Student: The target is a cysteine methyltransferase: MSAVDAEEYVERVLACVEQIPPGRVSTYGAIAAVIGGGPRQVGSVMAHHGGPVPWWRVVRADGSLPPSHDGRATAHYDDEGTPYNSNGRVQMREAFWDPAEPDD

The starting nanobody, numbered sequentially, is: QVQLAESGGGLVQAGGSLRLSCAASGRTDSVNFMGWFRQAPGKERDFVAGINIRTGKIYYADSVKGRFTITRDNYKNTLYLQMDSLKPEDTAVYYCKGVLKSEDGSSSYAVWGQGTLVTVSS

Tutor: Every structure and outcome here is a computer prediction, with no binding measured.

Student: The first trial is p.Asn32Asp + p.Ser108Pro. The binder's Asn32 grazes target Asp78, while Ser108 in CDR3 hydrogen-bonds to Tyr84 and Gln91.

Tutor: Predicted affinity falls sharply, with no reliable pose. Proline lacks both serine's hydroxyl and its backbone NH, and Asp32 may repel Asp78.

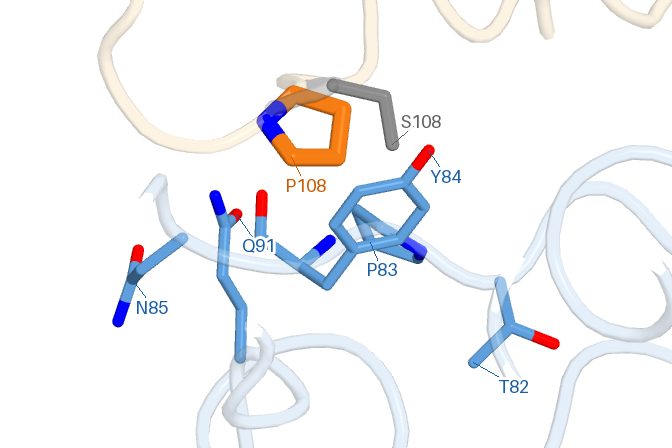
p.Ser108Pro overlaid on the earlier pose near target Tyr84 and Gln91, with old side chains gray, new ones orange and target residues blue. In every panel, a dashed line is a polar contact in that particular model; the text counts only contacts that most of the models share.

Student: What about p.Gly105Ala + p.Ser106Tyr? In CDR3, Gly105 brushes target Tyr84 and Ser106 rests against Ser86.

Tutor: It ranks far lower, and its placement is uncertain. The loop may lack room for larger side chains.

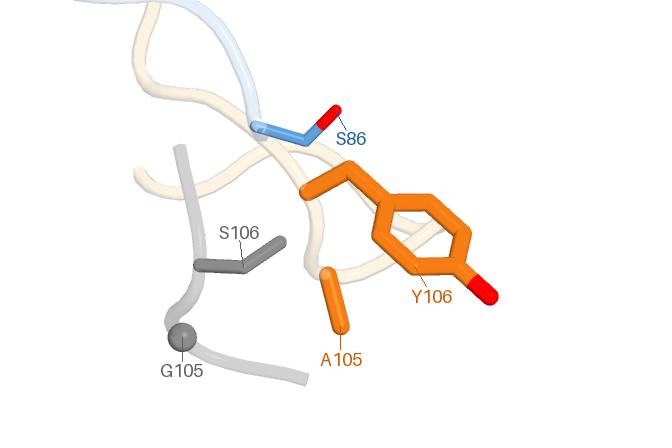
p.Gly105Ala + p.Ser106Tyr overlaid near target Ser86.

Student: Next is p.Phe33Leu + p.Arg54Lys. Phe33 in CDR1 covers target Asp79, Glu80 and Gly81; Arg54 in CDR2 has no stable contact.

Tutor: Predicted affinity is much lower, without a dependable pose. Leucine may cover that patch less well than a flat ring.

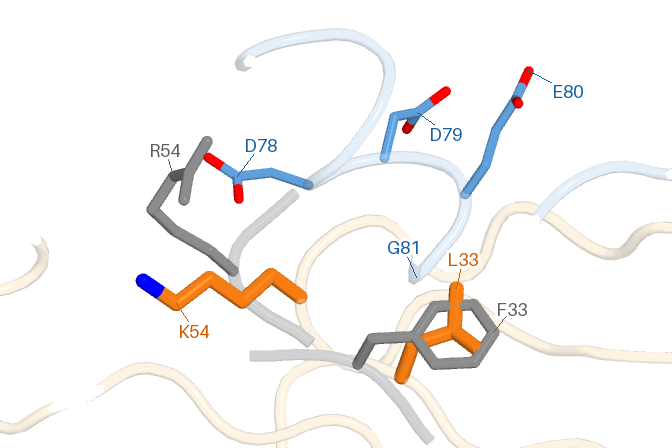
p.Phe33Leu + p.Arg54Lys beside target Asp78 through Gly81.

Student: And p.Ser107Tyr + p.Ser108Asn? Ser107 lies against target Asn85 and Ser86, and Ser108 bonds to Tyr84 and Gln91.

Tutor: The design ranks far lower and finds no clear pose. Added bulk could disturb the close backbone pairing with Tyr84.

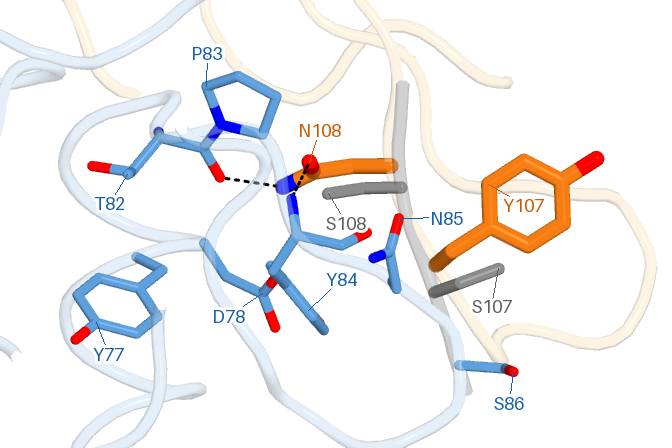
p.Ser107Tyr + p.Ser108Asn along target Thr82 through Ser86.

Student: In CDR2, Asn52 hydrogen-bonds to target Asp79 and Lys57 forms a salt bridge with it. What does p.Asn52Tyr + p.Lys57Arg do?

Tutor: Predicted affinity falls steeply, leaving the pose in doubt. Arginine keeps the charge, so I suspect crowding by tyrosine, though neither replacement is isolated.

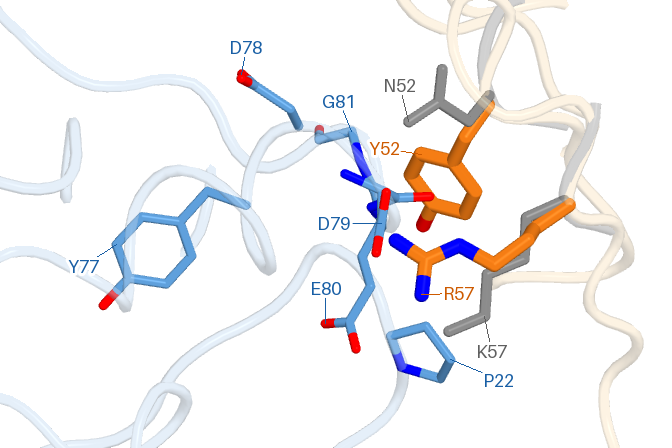
p.Asn52Tyr + p.Lys57Arg overlaid around target Asp79.

Student: Then p.Asn52Lys + p.Ser107Leu, changing the partners of target Asp79 and of Asn85 and Ser86?

Tutor: Much lower predicted affinity, and no trustworthy pose. Lysine complements aspartate's charge but may be too long here, and leucine may suit its polar neighbors poorly.

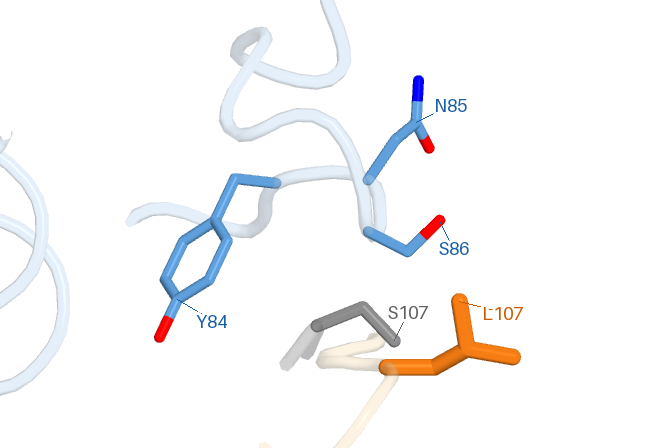
p.Ser107Leu overlaid near target Asn85 and Ser86.

Student: How does p.Asn52Leu + p.Ser106Tyr fare? The old residues meet target Asp79 and Ser86, respectively.

Tutor: It ranks far lower, with no settled placement. Leucine's side chain cannot hydrogen-bond to Asp79, and tyrosine may crowd Ser86.

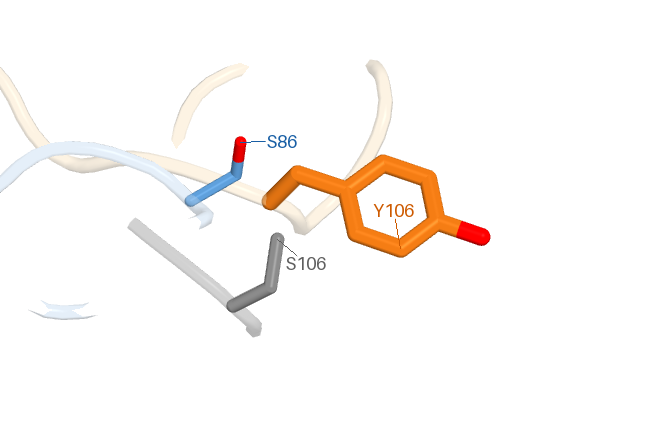
p.Ser106Tyr overlaid beside target Ser86.

Student: p.Ser106Gly + p.Ala110Gly removes the CDR3 side chains touching target Ser86 and Glu94.

Tutor: Predicted affinity is lower, and the pose is unreliable. Glycines offer less contact surface and may loosen the loop.

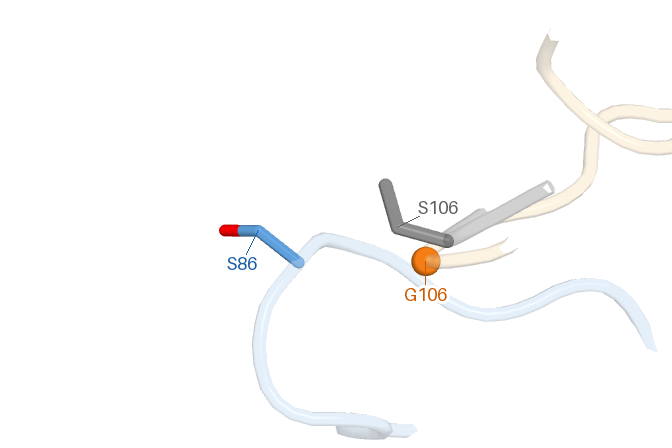
p.Ser106Gly beside target Ser86.

Student: Now p.Tyr59Phe + p.Tyr109Ala. Tyr59 in CDR2 leans on target Asp79 and Glu80; Tyr109 in CDR3 only skims Pro83 and Gln91.

Tutor: Predicted affinity rises, making this the current lead. Phe59 keeps the Asp79 contact but loses Glu80, and Ala109 skims the same residues. Both tyrosines seem dispensable, though the contacts don't explain the gain.

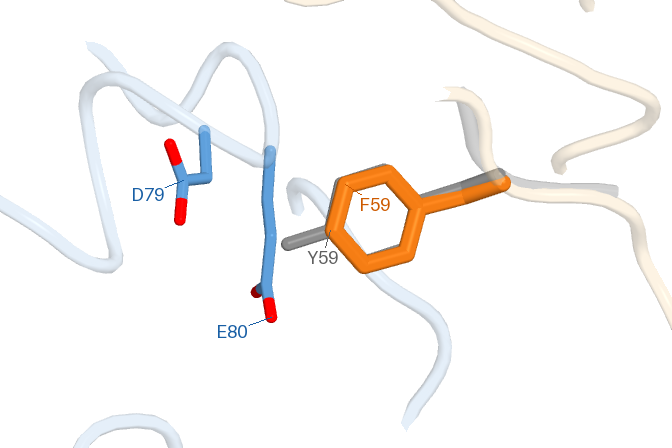
p.Tyr59Phe near target Asp79 and Glu80.

Student: From there, p.Phe59Tyr + p.Ser106Val restores the hydroxyl on the ring touching target Asp79 and changes Ser86's partner.

Tutor: It ranks far below the current lead. Tyr59 touches Glu80 instead, and Val106 still meets Ser86. Valine's branching may strain the loop, but the restored tyrosine could also contribute.

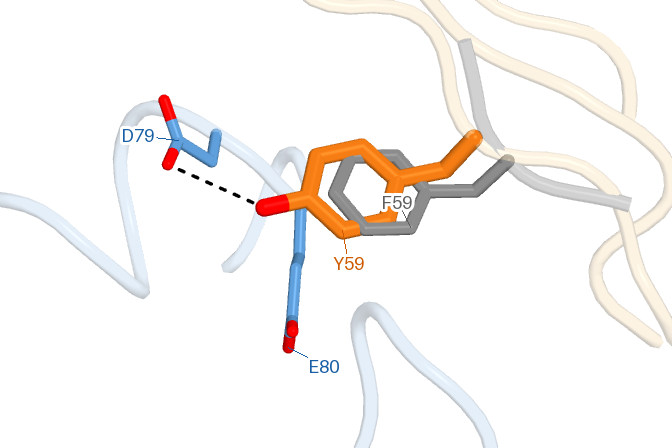
p.Phe59Tyr near target Asp79 and Glu80.

Student: What of p.Lys101Leu + p.Gly105Leu? In CDR3, Lys101 forms a salt bridge with target Asp78, and Gly105 grazes Tyr84.

Tutor: Predicted affinity falls a long way, and no firm pose emerges. Leucine cannot make that salt bridge, and the loop may need glycine's flexibility.

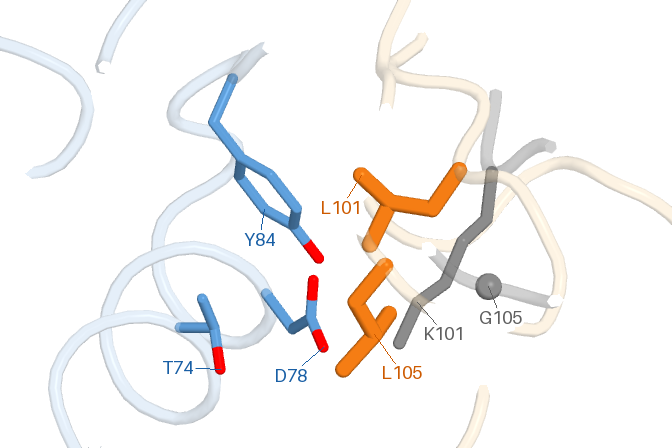
p.Lys101Leu + p.Gly105Leu overlaid near target Asp78 and Tyr84.

Student: And p.Asn32Ser + p.Gly105Ser? Asn32 now has no lasting contact, while Gly105 still brushes target Tyr84.

Tutor: This ranks far lower, with an uncertain pose. Contacts explain little, but Gly105 may adopt a backbone shape that other residues resist.

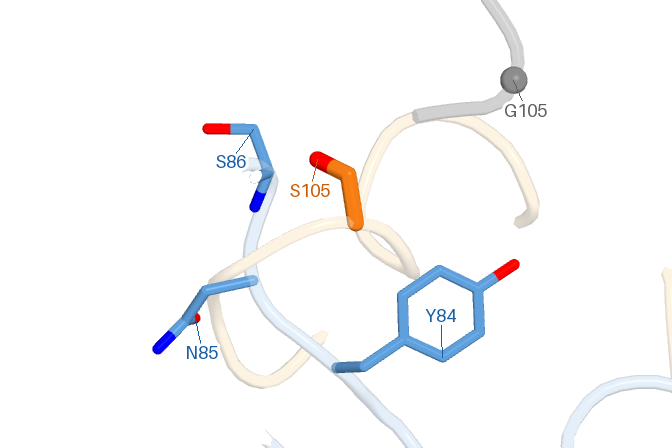
p.Gly105Ser overlaid near target Tyr84 through Ser86.

Student: p.Asn32Arg + p.Ala110Val changes that same free asparagine and the alanine against target Glu94.

Tutor: Predicted affinity is far lower, with no convincing pose. Arginine might be expected to suit this acidic surface; valine may crowd Glu94, but either could be responsible.

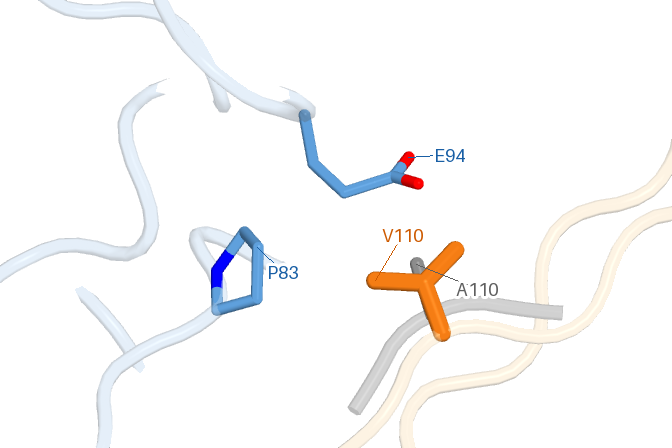
p.Ala110Val near target Pro83 and Glu94.

Student: Consider p.Asp29Ser + p.Phe33Tyr in CDR1. Asp29 makes no regular contact, and Phe33 covers target Asp79 through Gly81.

Tutor: It ranks higher and becomes the current lead, retaining Phe59 and Ala109. Tyr33 covers the same residues, and Ser29 stays free. Removing a negative charge may help against an acidic target, but the contacts reveal no cause.

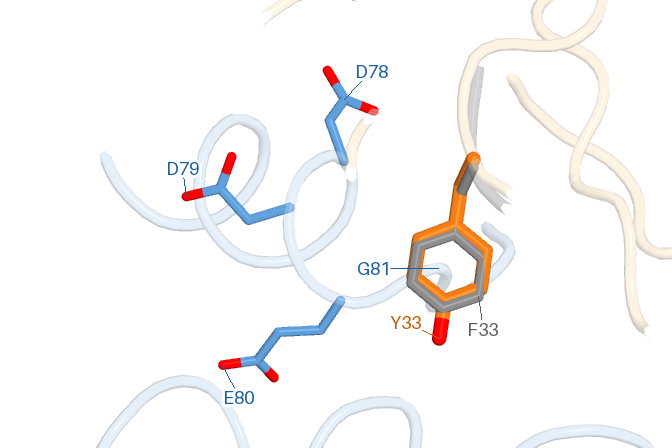
p.Phe33Tyr beside target Asp78 through Gly81.

Student: What happens with p.Asn32Trp + p.Asn52Ser? Asn32 lacks a steady partner, and Asn52 hydrogen-bonds to target Asp79.

Tutor: Predicted affinity is higher, so both join the current lead. Trp32 lies against Asp78, and Ser52 keeps the Asp79 bond. The binder's Arg54 gains a salt bridge to Asp79 and a hydrogen bond to Ala75's backbone, while its Phe47 reaches Pro21. Serine may let CDR2 settle closer, though tryptophan's added surface could matter as much.

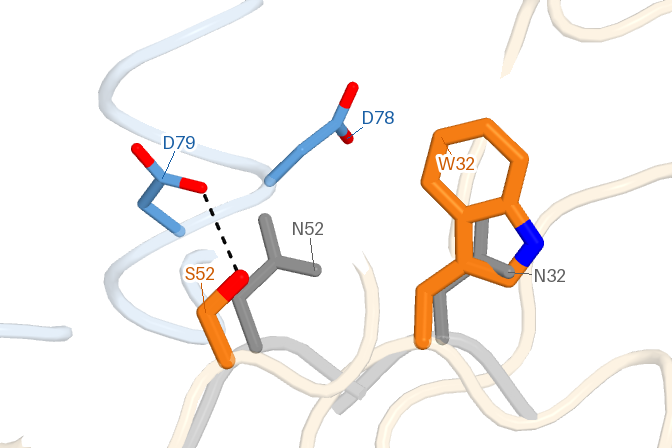
p.Asn32Trp + p.Asn52Ser beside target Asp78 and Asp79.

Student: And p.Lys101Glu + p.Ser108Pro? Lys101 pairs with target Asp78 and now hydrogen-bonds to Tyr84; Ser108 bonds to Tyr84 and Gln91.

Tutor: Predicted affinity falls heavily, and the pose becomes unreliable. Glutamate probably repels Asp78, while proline cannot donate serine's hydrogen bonds.

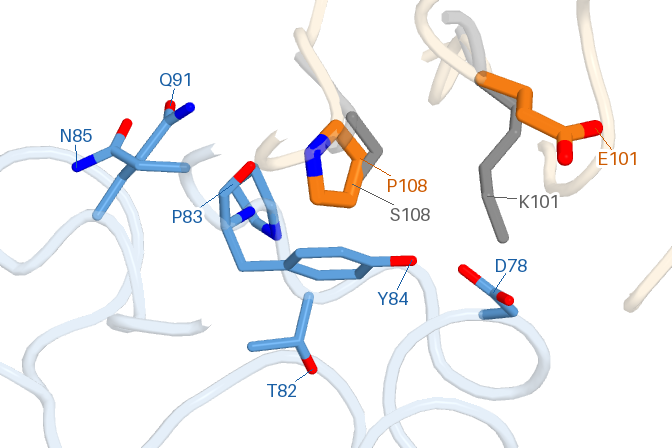
p.Lys101Glu + p.Ser108Pro overlaid near target Asp78, Tyr84 and Gln91.

Student: Which design ranks best overall?

Tutor: The one carrying p.Asp29Ser + p.Asn32Trp + p.Phe33Tyr + p.Asn52Ser + p.Tyr59Phe + p.Tyr109Ala. It ranks far above the start, with a confidently predicted interface.

Its sequence is: QVQLAESGGGLVQAGGSLRLSCAASGRTSSVWYMGWFRQAPGKERDFVAGISIRTGKIFYADSVKGRFTITRDNYKNTLYLQMDSLKPEDTAVYYCKGVLKSEDGSSSAAVWGQGTLVTVSS

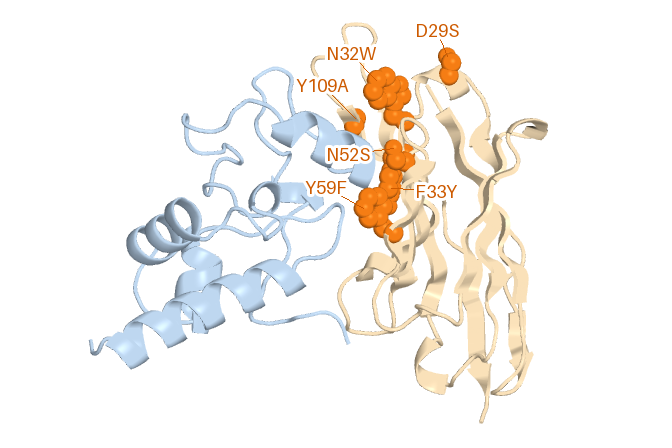
The final complex, with the target pale blue, the binder pale orange and changed side chains as orange spheres.

Student: So what does this target want from a binder?

Tutor: The predictions favor positive and small polar side chains around its acidic helix. The binder's Lys101 pairs with Asp78, while Arg54, Lys57, Ser52 and Thr55 engage Asp79. Aromatic rings at binder positions 32, 33 and 59 cover Asp78 through Gly81.

Along the target's Tyr84 to Ser86 loop, they favor a compact CDR3 that keeps Gly105, Ser106, Ser107 and the backbone pairing of Ser108, with alanine at 109 and 110. Framework residues, never varied here, extend the interface: Phe47 on target Pro21 and Pro22, Arg45 on Arg24, and Trp112 on Glu94.

They disfavor bulk at binder positions 52 and 105 through 108, proline at 108, and loss of the charge at 101 or the ring at 33. Since every trial pairs two replacements, each single-position preference remains an inference.